# Mutating a nanobody against a HicA family toxin

The target was a HicA family toxin from a bacterium of the Terrabacteria group, or possibly one domain of it. The site comprised a stretch of β-sheet, an adjoining loop and a helical surface. All structures and binding effects here were computed, and none was measured in an experiment.

Target sequence: MLLTVVIQLNQLLKLSKLLYESISGKQLCKIVEQKGWVVRRITGSHHIYENPESEQILSIPVHRNQDLKIGTLKALMKIAQLSEEDLL

Starting nanobody: EVQLVESGGGLVQPGGSLRLSCTTSTSIGGFQELGWYRQAPGKQRELVASILSDGSITYADSMKGRFTISRDNARNTVFLEMNNLTTEDTAVYYCNALQEISPLSAKNYWGQGTQVTVSS

Predicted starting complex, target first:
Amino acid sequence: MLLTVVIQLNQLLKLSKLLYESISGKQLCKIVEQKGWVVRRITGSHHIYENPESEQILSIPVHRNQDLKIGTLKALMKIAQLSEEDLL
Amino acid sequence: EVQLVESGGGLVQPGGSLRLSCTTSTSIGGFQELGWYRQAPGKQRELVASILSDGSITYADSMKGRFTISRDNARNTVFLEMNNLTTEDTAVYYCNALQEISPLSAKNYWGQGTQVTVSS
């Protein structure tokens, strides 16, 4: 089997898992930091992020390693302009 | 549309004092956070002081004891009192307000800034 096909299949499997599984708020914080978001403060369970390129503020709930509800994850991804590929 | 207007900047000698004011076009009680930031030439914008809607206040470490943030809800104004100023305090000072849109997002408003220059 060609190495390129194996790599592409592995990526597709990871993307298909994201359709059914979420990630934690802690993991999302790391991802948005890699995309230029900077933590402004932590208030209760929420980590508040700002981005110099945006007038928006992102508020990520963090509860240890608990996964975000999938609806919450999708809402945060929309605010932060993330694709499912960015979560890989 | 929310507008923030700063005033009170100017030229002052080292050791002097200034009081900055920021007036909002809407009720100040509608903001979850109000604060002052500053930016010196060639440096990144940095927090000076902030006050949350619950009344909690944060100062950057280098400003503690010299600067005081306060608010007057009736006048829709936030203040920054700056004492014992040094040349290192020379910067443009920006008013900032954070308005919650949802539990997951907010909008960040900035004023145009007011220049503070500390020079003998």

Numbering is sequential along each chain, with no antibody scheme applied. The target's strands presented Arg40, Arg41 and Gln56 to Ser59, among others, with Glu55 in the loop and Thr72, Leu76 and Ile79 in helix. Each step mutated the best nanobody so far, called the template.

## Step 1: E33D

The nanobody's Glu33, in CDR1, formed salt bridges with target Arg40 and Arg41. Shortening it to aspartate left predicted binding essentially unchanged, and the template stayed. Asp33 still reached the arginines, suggesting some latitude in side-chain length.

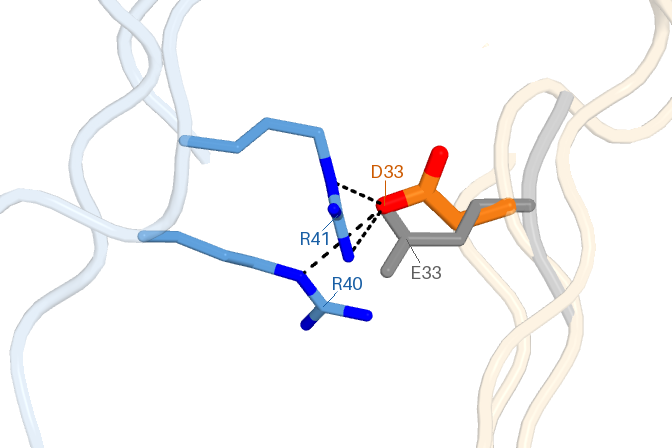
E33D beside target Arg40 and Arg41, with the old side chain gray, the new one orange and target residues blue. Only one of the repeated predictions is pictured each time, with dashes for its possible hydrogen bonds; a bond that most other predictions lack is treated as absent in the text.

## Step 2: E33L

The same arginine-bound glutamate became leucine. Predicted affinity decreased sharply, and no reliable pose emerged. Leucine is similar in size but uncharged, so with aspartate tolerated, the negative charge was probably what mattered.

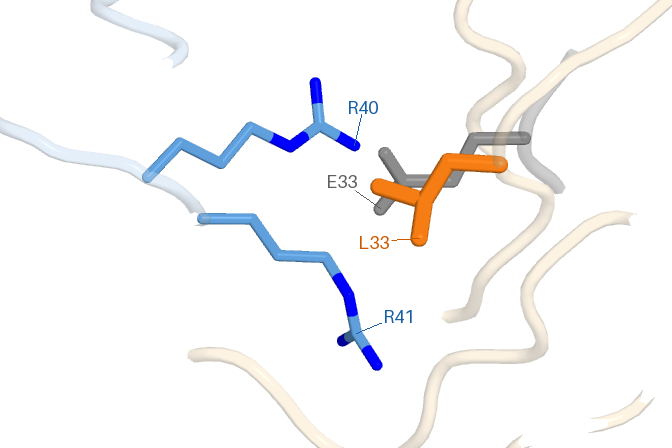
E33L beside target Arg40 and Arg41.

## Step 3: A106S

Ala106, in CDR3, lay against target Ile57 and hydrogen-bonded to it backbone to backbone. With serine, predicted binding was improved, and this became the template. Ser106 kept those contacts, while its neighbour Ser105 gained a hydrogen bond to target Gln56. The benefit may have been indirect, through an adjustment of the loop.

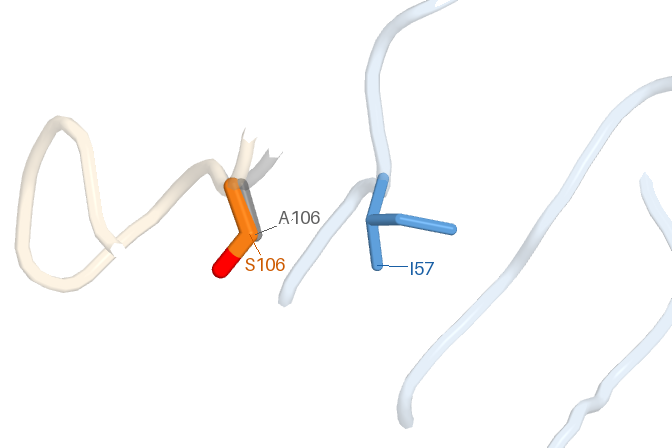
A106S next to target Ile57.

## Step 4: L104A

Leu104, in CDR3, nestled against target Pro61, Thr72 and Leu76, with its main chain bonded to that of Ser59. Trimming it to alanine made the modelled interaction much weaker. The complex could not be placed with confidence, presumably because a methyl group left this largely nonpolar pocket unfilled.

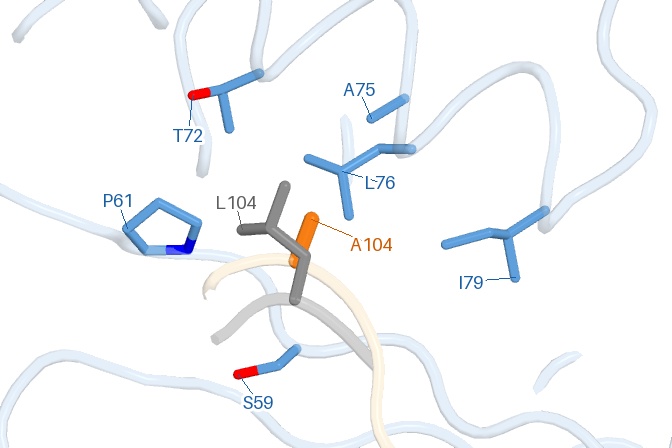
L104A among target Ser59, Pro61, Thr72, Leu76 and Ile79.

## Step 5: E100R, S105R and K107I

In CDR3, Glu100 had no lasting target contact, and Lys107 formed a salt bridge with target Glu55. Ser105 hydrogen-bonded to the target's Gln56 and Ile57 backbone and touched Ile79. Computed binding went down steeply.

Arg100 found no partner. Arg105 retained Gln56 and Ile79 but lost the Ile57 bond, and Ile107 exchanged the salt bridge for contact with Gln56. This variant alone could not show which mutation was costly.

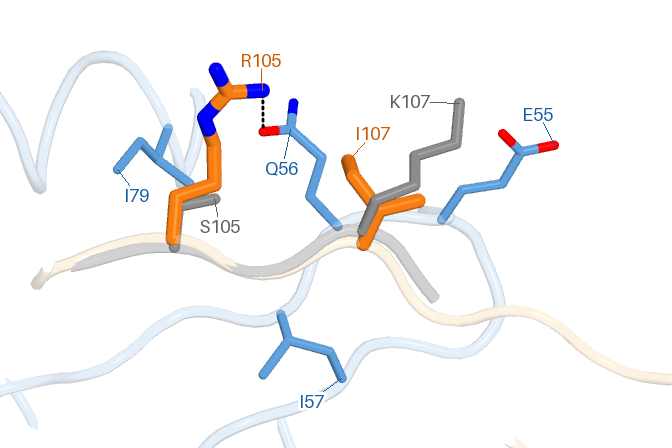
S105R and K107I near target Glu55, Gln56, Ile57 and Ile79.

## Step 6: N108S

Asn108, in CDR3, made a main-chain hydrogen bond with target Glu55 and rested on target Ile57. Serine left predicted affinity about the same and was not adopted. It preserved those contacts, so the amide appeared dispensable.

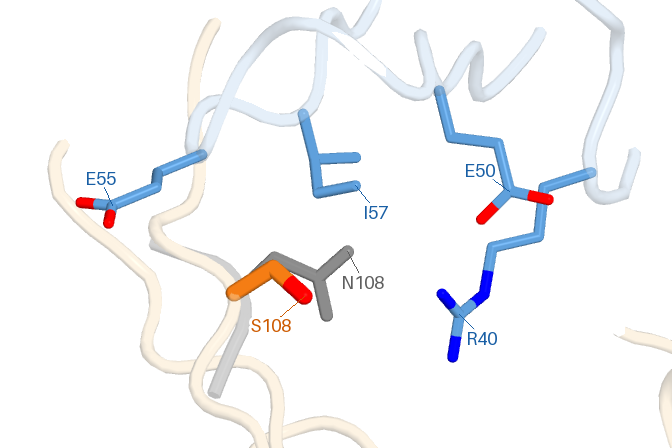
N108S with target Arg40, Glu50, Glu55 and Ile57.

## Step 7: S105D

Ser105, bonded to target Gln56 and Ile57 and touching Ile79, became aspartate. Predicted binding was greatly reduced. Asp105 kept only the Ile79 contact, and a new contact between nanobody Asn108 and target Glu55 did not compensate. Losing the hydrogen bonds while placing a carboxylate beside a nonpolar residue was the likely cost.

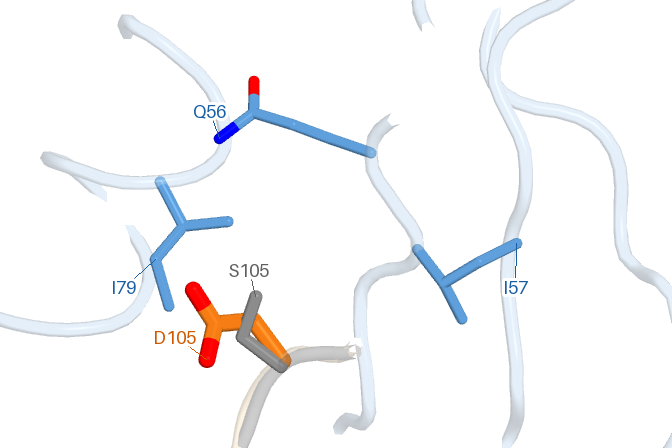
S105D near target Gln56, Ile57 and Ile79.

## Step 8: S105R, K107I and N108S

These mutations combined changes at Ser105 (touching target Gln56, Ile57 and Ile79), Lys107 (paired with Glu55) and Asn108 (along Glu55 and Ile57). The modelled interaction got stronger, and all three entered the template.

Arg105 hydrogen-bonded to Gln56 and lay along it and Ile79, as suits a long aliphatic stem with a polar tip. Ile107 only grazed the target, and Ser108 kept the earlier contacts. The Glu55 salt bridge was thus expendable in this combination, though no single mutation could be credited.

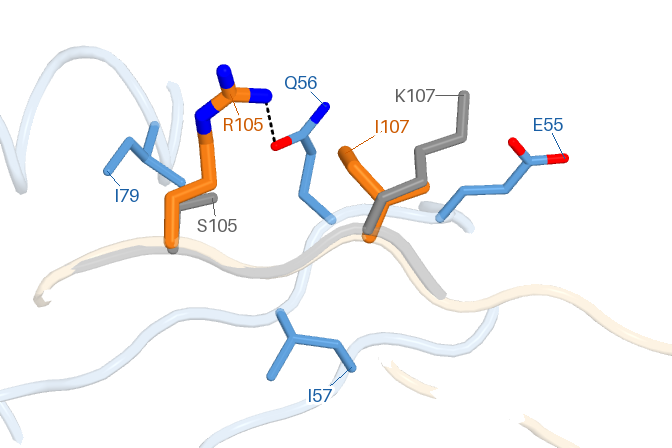
S105R and K107I beside target Glu55, Gln56, Ile57 and Ile79.

## Step 9: E100R

Glu100, with no persistent target contact, was now changed to arginine by itself. Predicted affinity decreased. Arg100 made no steady contact either, and the nanobody's Leu52 lost touch with target Arg41. Charge reversal may have repelled the target's arginines from a distance or shifted CDR3, and may also have contributed to the loss in step 5.

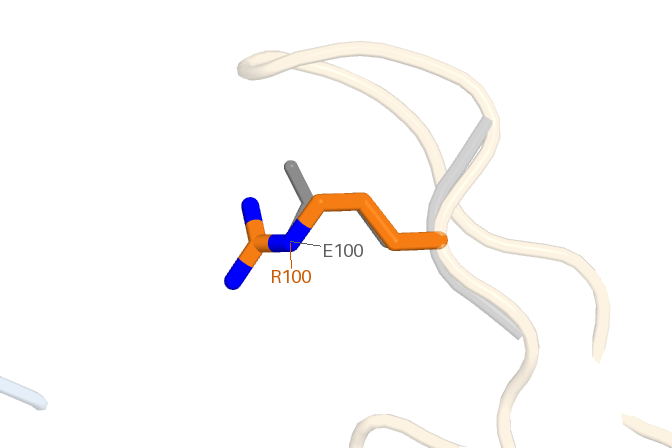
E100R, with no target residue close enough to draw.

## Step 10: L34V, Q99L and E100R

Leu34 in CDR1 and Gln99 and Glu100 in CDR3 all lacked steady target contacts. Computed binding went down. The replacements made none either, but nanobody Ser50 gained a hydrogen bond to target Arg41, while Pro103 lost its backbone bond to target Ser59. E100R had already been unfavorable alone, leaving the other mutations' effects unclear.

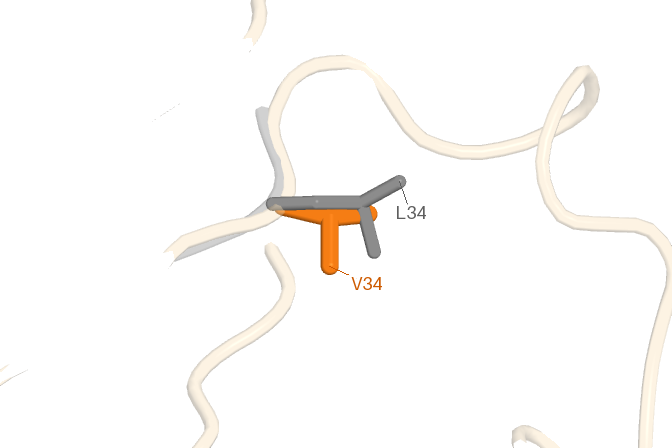
L34V, with no target residue within drawing range.

## Step 11: L98W, L104W and S108H

Aromatic rings replaced Leu98, which lay against target Arg40 and Ile57, Leu104 in the pocket, and Ser108 beside target Glu55 and Ile57. Predicted binding was severely reduced, with no dependable pose. Crowding seemed plausible, but could not be traced to one position.

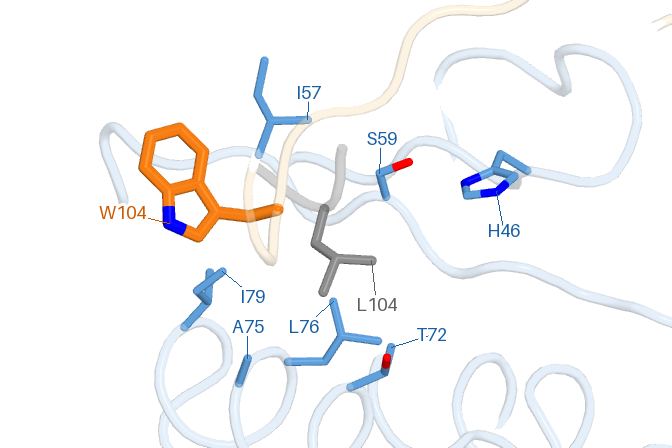
L104W among target His46, Ser59, Thr72, Leu76 and Ile79.

## Step 12: L104K

Leu104, seated against target Pro61, Thr72 and Leu76, became lysine. The modelled interaction got far weaker and yielded no convincing pose. Lysine has length, but probably could not replace leucine's branched nonpolar surface without burying a charge.

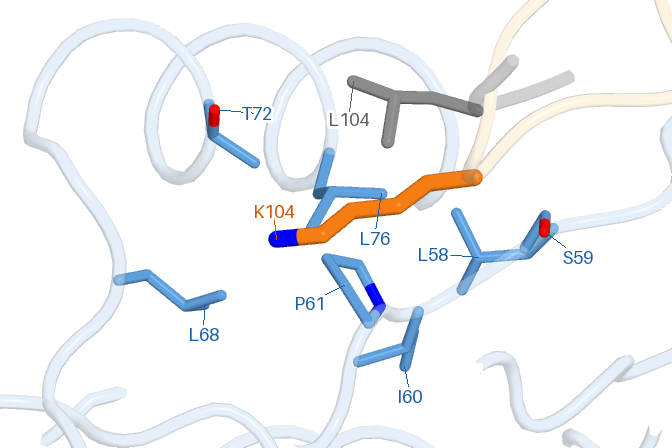
L104K laid onto the template's pose, near target Ser59, Pro61, Thr72 and Leu76.

## Step 13: D54G, I57T and R105S

The nanobody's Asp54 and Ile57, in CDR2, had no stable target contacts, whereas Arg105 engaged target Gln56 and Ile79. Predicted affinity decreased greatly. Ser105 regained its earlier contacts and the CDR2 replacements made none, but nanobody Leu52 slipped off target Arg41. Either an altered CDR2 or the missing arginine could have been responsible.

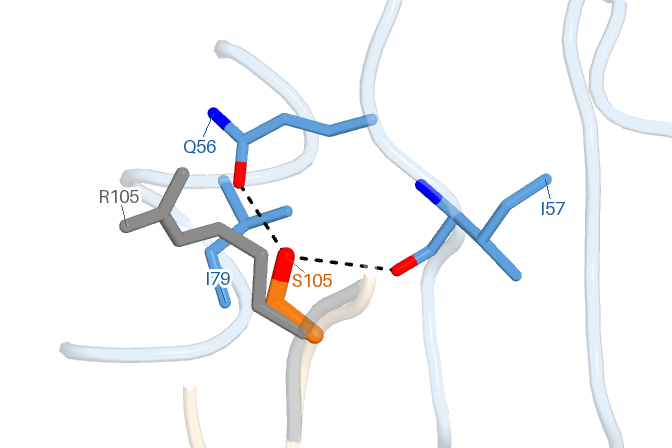
R105S near target Gln56, Ile57 and Ile79.

## Step 14: L34V, I101A and R105S

Arg105 was again taken from target Gln56 and Ile79, alongside changes to Leu34 and Ile101, neither in steady contact. Predicted binding was reduced. Ser105 now touched only Ile79, and nanobody Pro103 lost its bond to target Ser59. Together with step 13, this hinted at a preference for Arg105 without isolating it.

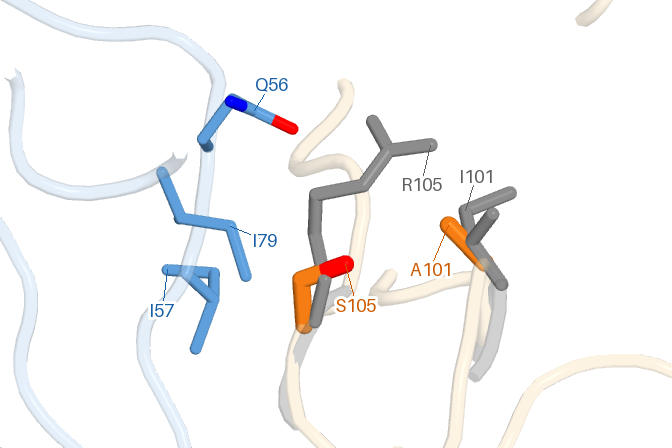
R105S and I101A with target Gln56, Ile57 and Ile79.

## Step 15: N96H, L104D and R105K

Asn96, in CDR3, hydrogen-bonded to target Arg40, Leu104 filled the pocket, and Arg105 met target Gln56 and Ile79. Computed binding fell a long way, and the pose became uncertain. Aspartate in the nonpolar pocket was the chief suspect, although the other mutations may have contributed.

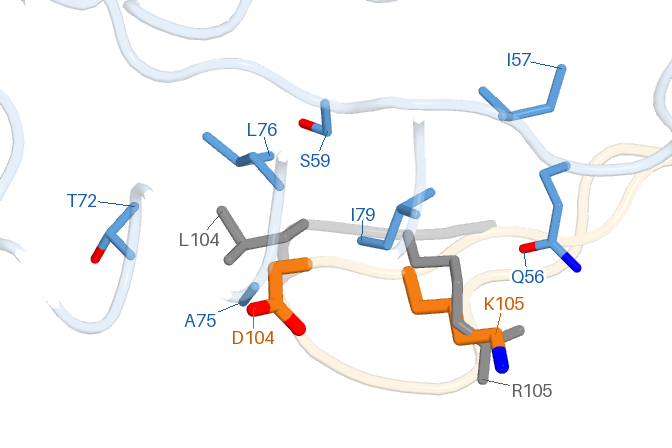
L104D and R105K laid onto the template's pose, near target Gln56, Ser59, Thr72, Leu76 and Ile79.

## Step 16: L104N, I107A and S108I

The pocket residue Leu104 was changed along with Ile107, which brushed the target, and Ser108, which bonded to target Glu55. Predicted affinity dropped sharply, again without a trustworthy pose. Asparagine is near leucine in size but polar, so the result fitted a need for hydrophobicity without proving it.

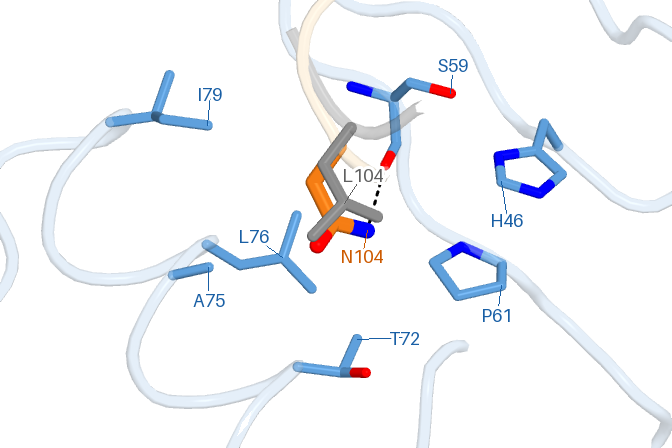
L104N among target Ser59, Pro61, Thr72, Leu76 and Ile79.

## Step 17: N96E, S106G and S108A

Asn96 bonded to target Arg40, while Ser106 and Ser108 paired with the target backbone and touched its Ile57. The modelled interaction became much weaker, even though Glu96 formed a salt bridge with Arg40 and the backbone bonds survived. Ala108 still touched Ile57, but Gly106 did not. That loss and glycine's flexibility might explain the decline, as might a glutamate poorly suited to its surroundings.

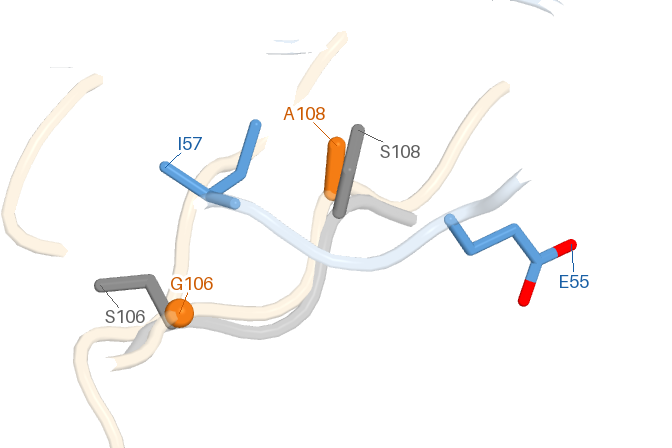
S106G and S108A beside target Glu55 and Ile57.

## Step 18: I101V

Ile101, in CDR3, made no regular contact with the target. Predicted binding was about unchanged with valine, so the template was retained. Val101 made none either, and the missing methylene apparently mattered little.

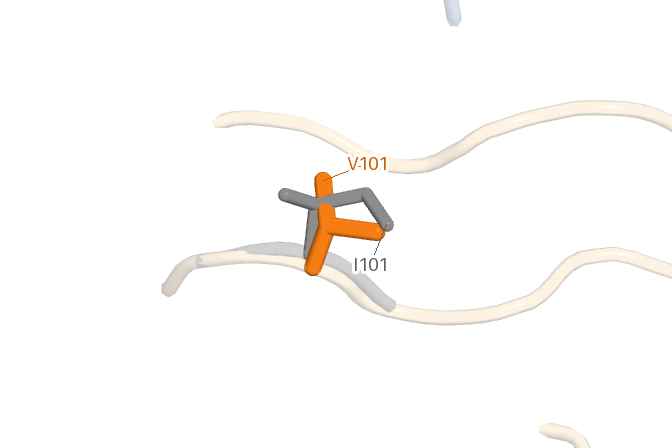
I101V, with no target residue near enough to show.

## Step 19: I28V, F31L and Q32E

In CDR1, Ile28 and Phe31 had no steady target contacts, and Gln32 only skimmed target Arg41. Predicted affinity increased, and all three mutations were kept. Glu32 formed a salt bridge with Arg41, while Val28 and Leu31 stayed out of steady contact. The added charge was the most evident explanation, although it was never tested alone.

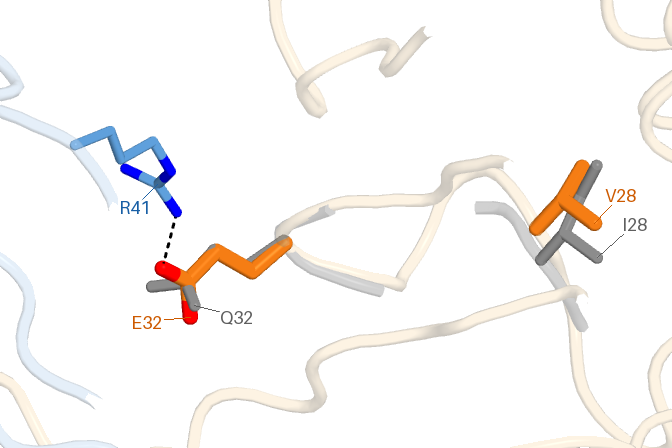
Q32E and I28V with target Arg41.

## The resulting design

The step 19 variant was the best overall, carrying I28V, F31L, Q32E, S105R, A106S, K107I and N108S. Its predicted binding was far better than that of the starting nanobody, and its interface was modelled with confidence.

Final sequence: EVQLVESGGGLVQPGGSLRLSCTTSTSVGGLEELGWYRQAPGKQRELVASILSDGSITYADSMKGRFTISRDNARNTVFLEMNNLTTEDTAVYYCNALQEISPLRSISYWGQGTQVTVSS

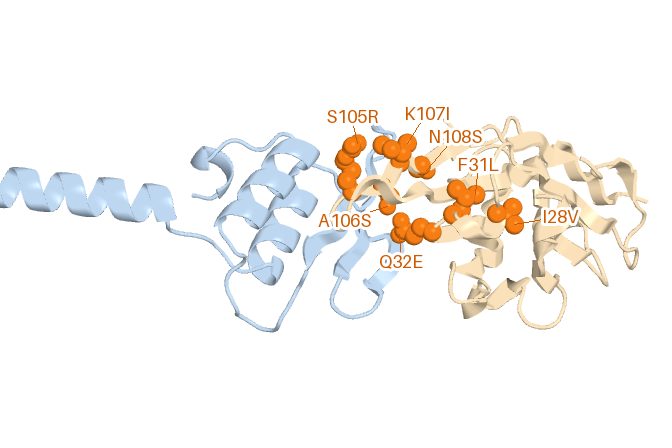
The final complex, with the target pale blue, the nanobody pale orange and side chains that differ from the start as orange spheres.

## What this target wants from a binder

The predictions favored acidic residues facing target Arg40 and Arg41: glutamate or aspartate at nanobody position 33, and probably glutamate at 32. The nanobody's Tyr37, Leu52, Asn96 and Leu98 completed that patch.

They also favored a CDR3 paired like a β-strand with target Glu55, Ile57 and Ser59, through the backbone at positions 108, 106 and 104. Leu104 appeared to anchor it against target Pro61, Thr72 and Leu76, since every variant replacing it lost a reliable pose. Serine was preferred to alanine at 106, serine or asparagine served at 108, and the best design used Arg105 to span target Gln56 and Ile79.

The models argued against removing the charge at 33, shrinking or charging 104, and placing aspartate at 105 or arginine at 100. That last position never held steady contact with the target, so even residues outside the interface could affect predicted binding.